The binder covered a mixed surface on 3-dehydroquinate dehydratase, where short helices and loops presented arginines and glutamates alongside aromatic and aliphatic patches. All structures and binding effects here were predicted by computation, and none should be taken as an experimental result.

Target sequence: MTTVLVLNGPNLDRLGRREPEIYGSTTYDDLVTLVETQATELGMTAVVRQSNSEGQLLEWLHHAADAGDPVILNAGALTHTSIALRDACAELKAPLIEVHISNVHAREEFRHHSYLSGVATGVIVGLGIQGYLLALRYLATLETTLDQP

Starting minibinder, 94 residues: SSEEEEKYGNYLSLNDKEIEKDLKEARKILEKMSLKQLRRDYEDTKDDYEFMKEYYKEEKDKMSEKEKKRNKNLIKLYSKLMKEIEKAIKRKEQ

The two are predicted to dock like this:
Amino acid sequence: MTTVLVLNGPNLDRLGRREPEIYGSTTYDDLVTLVETQATELGMTAVVRQSNSEGQLLEWLHHAADAGDPVILNAGALTHTSIALRDACAELKAPLIEVHISNVHAREEFRHHSYLSGVATGVIVGLGIQGYLLALRYLATLETTLDQP
Amino acid sequence: SSEEEEKYGNYLSLNDKEIEKDLKEARKILEKMSLKQLRRDYEDTKDDYEFMKEYYKEEKDKMSEKEKKRNKNLIKLYSKLMKEIEKAIKRKEQ
């Protein structure tokens, strides 16, 4: 059974916990449940993590690289600033899917630039929480190659 | 280092003139946003700004001079962008 690291950067733990009229009603805990449930239905195990600490995110990415685990990453603001995250992502041996809840390309120009997209297998933007679930479904299509001896 | 320069490209040339250019383009985008989109963009930008200030404070001793300049200018851009979003919100509320 494939383990997928689903990794969320700064401030993603604030989903749905403040101002639901601004951010919608889906909480971070709801996101975790949806991702874990969808992964199980697809025959995978999702390990969902969040941190505001670059160092913690790096440790988890290094572990995923060593284990050969695929990664779904929403790096938050670190997307635009962290070369260290890019370097850690470049060490991954399995697919990396970069996810953004909003369509960053419809926002301010500095948000268009990702240090991660050049090393990612694919990028999903603007599809809300469904972006995570779509990334899982893509990774599930690879399960026979990832699980085969 | 040359690895850092390759990874940064021309992004490290961010200066006050380039910040003002980016803000001018941002104003065009903000004018097209609904009030709901503007309020969300403000809260996202504020959260990112506060994170980036703390991130810079904690990590600057590990940064090259080019990285420091880029991060400081990005923090400045976030700050000025928050003001632009506030102005756009006020115009839509009138």

The first mutant combined D22E and E67V, which were expected to leave the complex about as stable as before. In binder helix 2, Glu22 stayed near the like charge of target Glu109 but reached target Phe110, adding packing and a backbone hydrogen bond. In helix 4, Val67 lost a glancing contact with target Ile83, and binder Arg70 and Leu74 lost packing too, perhaps cancelling the gain.

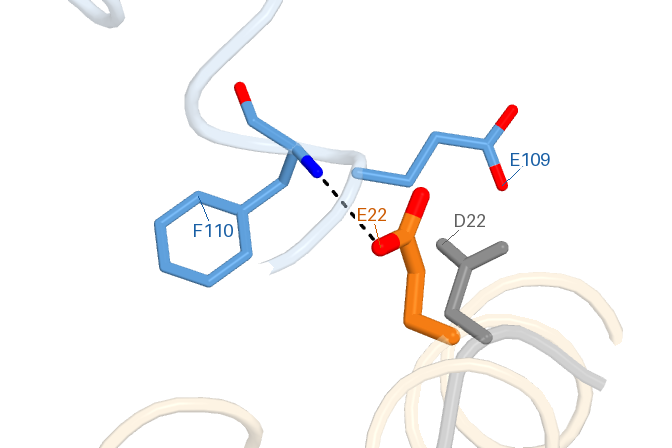
D22E beside target Glu109 and Phe110, with the old side chain gray, the new one orange and target residues blue. Only one of the repeated predictions is pictured each time, with dashes for its possible hydrogen bonds; the description keeps to bonds found in a majority of the models.

With D22E and T45V, the modelled binder held the target less tightly than the starting design. Glu22 again bonded to the backbone of target Phe110. In helix 3, Val45 lacked the hydroxyl through which threonine had bonded to target Arg111, and binder Asp41 lost its salt bridge to that arginine.

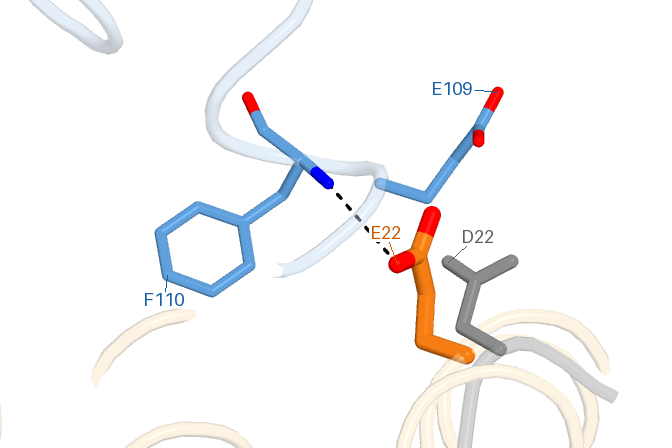
D22E in the second mutant, with target Glu109 and Phe110.

When D22E was introduced alone, predicted binding was essentially no different. The contacts with target Phe110 formed again, while binder Arg70 came away from target Tyr115. This implicated T45V in the previous setback, at least alongside Glu22. The starting sequence remained the best design so far.

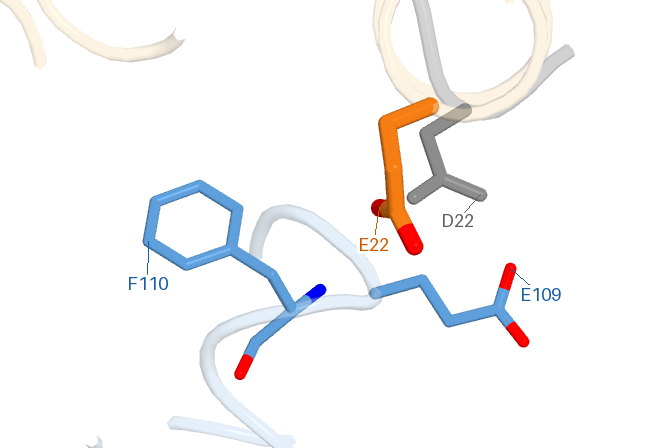
D22E alone, next to target Glu109 and Phe110.

The replacements K7F and L74M were expected to leave affinity roughly unchanged. In binder helix 1, Phe7 traded lysine's salt bridge with target Asp87 for packing against target Arg86 and Tyr115, possibly an even exchange. Met74 rested on target Phe110 as leucine had. Neither was kept.

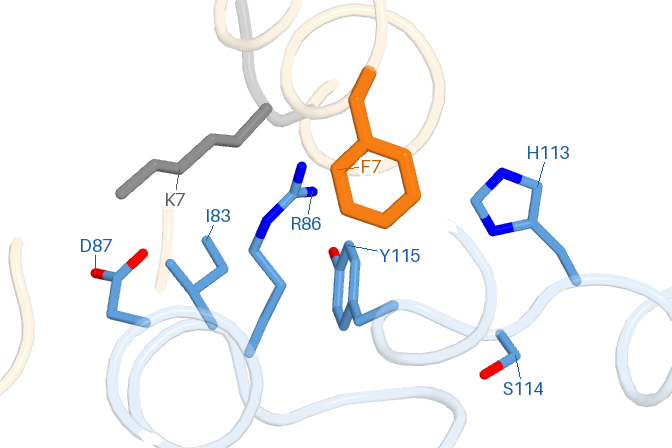
K7F among target residues including Arg86, Asp87 and Tyr115.

With L30Y and E67V, the binder was predicted to bind more tightly, making this the best design so far. Leu30 in helix 2 had only grazed target Glu108, whereas the longer tyrosine lay against it and supplied a hydrogen bond. Val67 made no lasting contact and had brought no apparent benefit earlier, so Tyr30 was the likelier contributor.

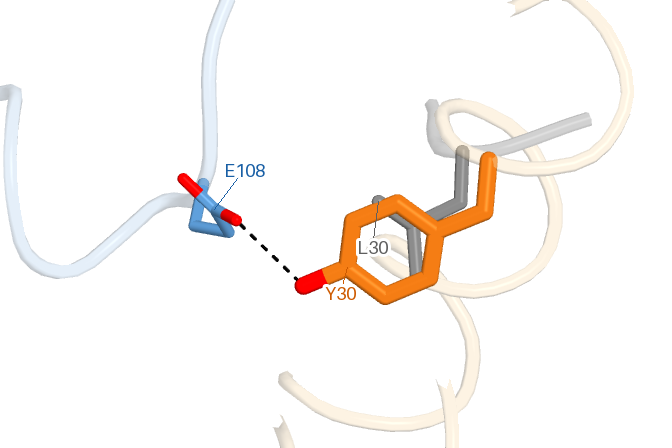
L30Y beside target Glu108.

When D48V was added to that design, the computed complex was far weaker. Asp48 in helix 3 had formed a salt bridge with target Arg111, while valine merely brushed target Ala77 and His105. The binder shifted, and its Tyr30 left target Glu108. The charge pair probably helped hold the binder in position, and Asp48 stayed.

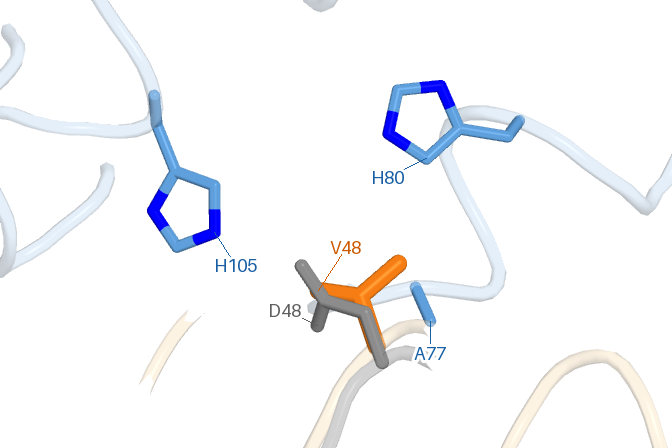
D48V near target Ala77, His80 and His105, with the old binder laid onto the new pose.

Next, Y11V and T45V were expected to strengthen the complex, and both entered the best design so far. In a binder loop, Val11 kept tyrosine's contact with target Tyr115 but lost that with His113. Val45 again gave up the hydrogen bond to target Arg111. These losses did not explain the gain, and neither replacement was tested alone.

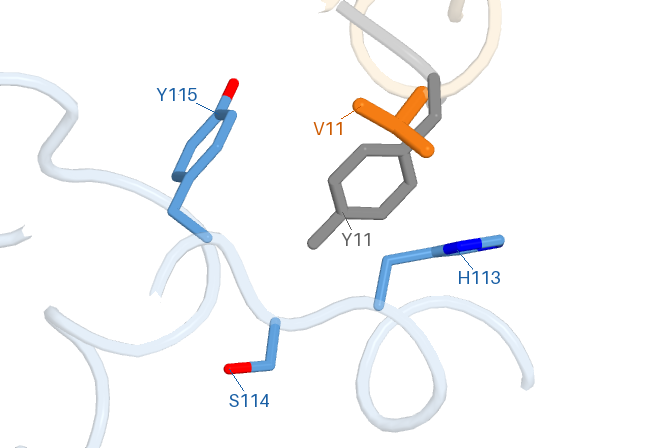
Y11V with target His113, Ser114 and Tyr115.

With R40K, the modelled binder held on about as tightly, and the replacement was dropped. Arg40 in helix 3 had packed against target Ile22 and Tyr23 and hydrogen-bonded to their backbones. Lysine kept only the Tyr23 packing, suggesting that those bonds added little.

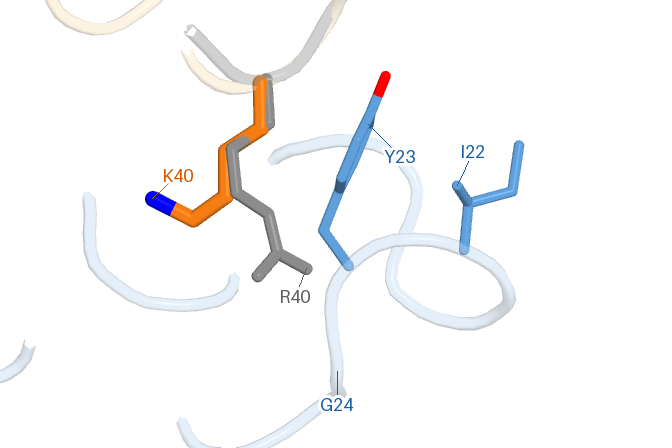
R40K beside target Ile22, Tyr23 and Gly24.

When E43N and D44N were introduced, the predicted complex was weaker, so both acids stayed. The neutral amides in helix 3 gave up salt bridges to target Arg18 and Arg107, respectively, and binder Asp41 parted from target Arg111. Losing these attractions seemingly outweighed relieving the repulsion between binder Glu43 and target Glu19.

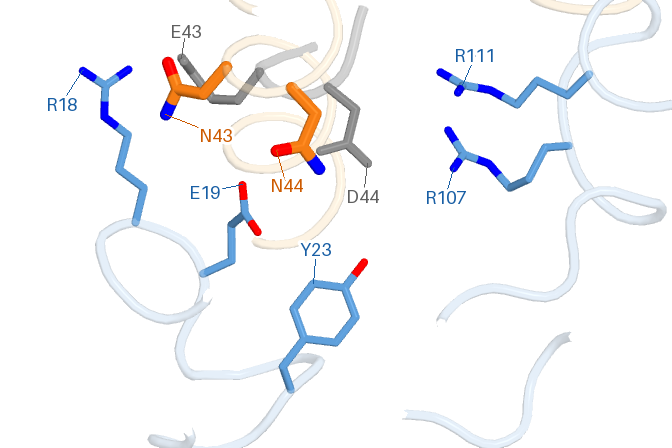
E43N and D44N with target Arg18, Glu19, Tyr23, Arg107 and Arg111.

The pair D44K and L74I was also expected to weaken the complex and was set aside. Lys44 put a positive charge where aspartate had paired with target Arg107, and found no steady partner. Ile74 settled against target His113, whereas leucine had skimmed Thr81 and Phe110. The binder moved, separating its Tyr30 from target Glu108. Charge reversal was a plausible cause, though it was not isolated.

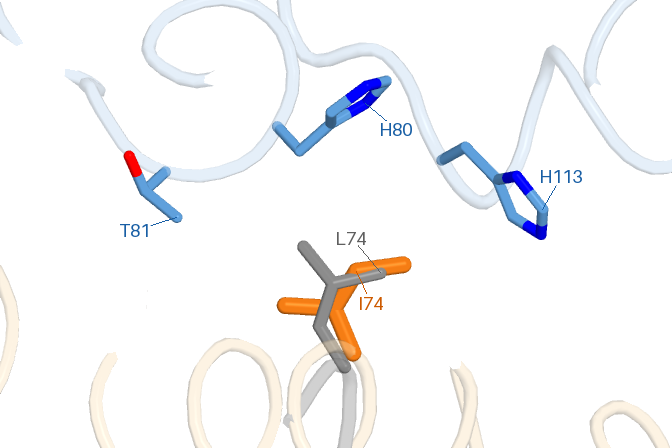
L74I near target His80, Thr81 and His113, with the old binder laid onto the new pose.

With S64P, the binder was computed to bind more tightly, giving a new best design so far. Neither side chain at this loop position made steady contact with the target. Elsewhere, binder Asp44 gained a salt bridge to target Arg18, and binder Asn71 packed against target Thr81 and bonded to its backbone. Proline restricts backbone motion, so it may have helped position the neighbouring helices.

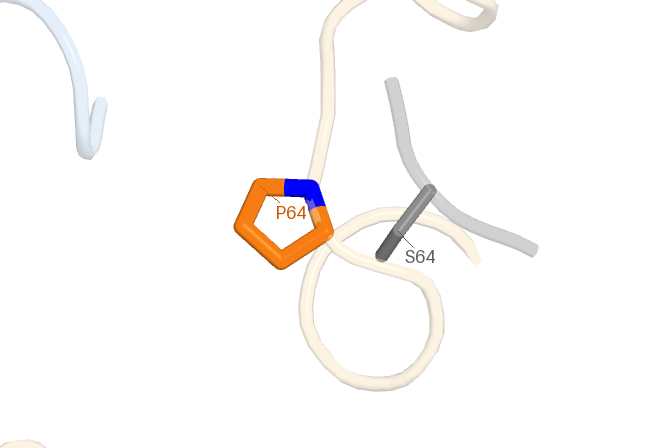
S64P, with no target residue close enough to be drawn.

When D47L was introduced, the modelled complex was about as stable, and the replacement was not kept. Asp47 in helix 3 had touched target Asn11 and formed salt bridges with Arg14 and Arg18. Leucine lay against all three, so packing may have compensated for the lost charge pairs.

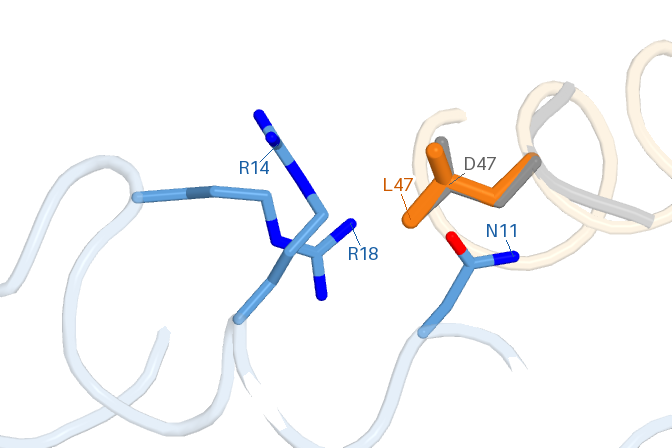
D47L with target Asn11, Arg14 and Arg18.

The replacement D41L was expected to weaken the complex greatly and was discarded. Asp41 in helix 3 had bridged target Arg107 and Arg111, while leucine contacted only Ala106. The binder shifted, pulling its Tyr30 from target Glu108 and its Asp44 from target Arg107. The carboxylate apparently anchored this region despite the negative charge of target Glu108 nearby.

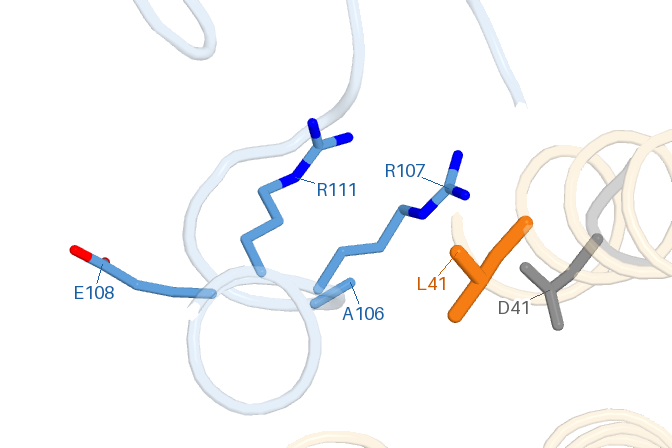
D41L with target Ala106, Arg107, Glu108 and Arg111.

With L77Y and Y78L, the binder was predicted to bind less tightly, so neither was retained. Both helix 4 positions still touched target Phe110, but Leu78 could not make tyrosine's hydrogen bond to target His80. Binder Asp41 also lost its bridge to target Arg111, and binder Asn71 its bond to target Thr81. Any of these polar losses could have contributed.

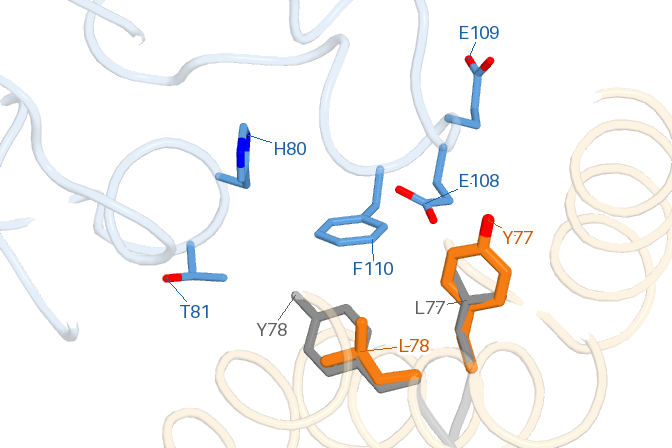
L77Y and Y78L among target residues including His80, Thr81 and Phe110.

When M52L and R70M were introduced, the computed complex was far weaker, and both were dropped. Met52 in helix 3 had rested on target Thr81, which the shorter, branched leucine scarcely reached. Position 70 in helix 4 touched the target only lightly before and after. Binder Val11 lost contact with target His113, and binder Asn71 its bond to target Thr81. Poorer fit around that threonine may have mattered, but neither replacement could be singled out.

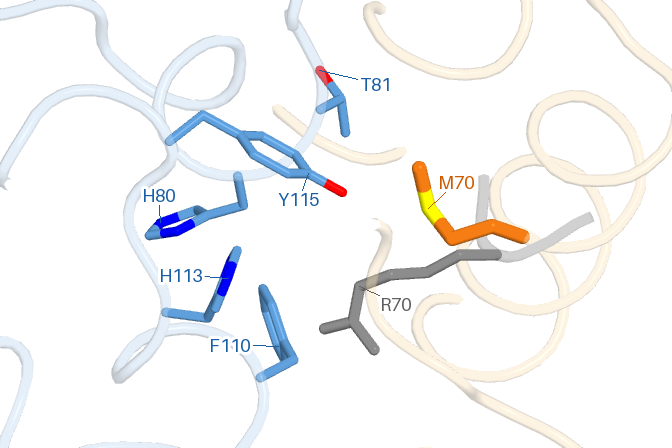
R70M among target residues including His80, Thr81, His113 and Tyr115.

The best design overall carried Y11V, L30Y, T45V, S64P and E67V, and was predicted to bind far better than the start, with a confidently modelled interface.

Final sequence: SSEEEEKYGNVLSLNDKEIEKDLKEARKIYEKMSLKQLRRDYEDVKDDYEFMKEYYKEEKDKMPEKVKKRNKNLIKLYSKLMKEIEKAIKRKEQ

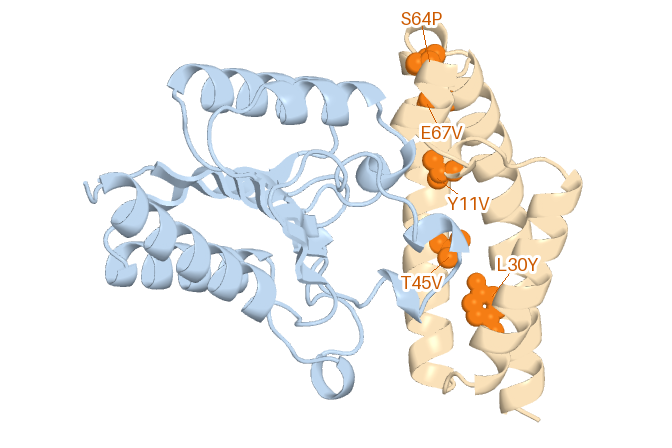
The final complex, with the target pale blue, the binder pale orange and side chains that differ from the start as orange spheres.

For this target, the predictions favored an acidic binder helix 3 facing the arginines, above all Asp41 against target Arg107 and Arg111, and Asp48 against Arg111. Hydrophobic replacements at either position were very costly, whereas position 47 tolerated leucine. Keeping binder Glu43 and Asp44 also looked preferable, though that evidence came from double mutants.

Around these charges, the models favored binder Tyr30 reaching target Glu108, proline at loop position 64, and valines at 11 and 45 taken together. Binder Phe51 and Tyr55 covered the patch around target Leu78 but were never varied. The predictions also favored keeping binder Met52 against target Thr81 together with Arg70, and binder Leu77 and Tyr78 against target Phe110, while avoiding swaps that preserved that packing but sacrificed the surrounding polar contacts.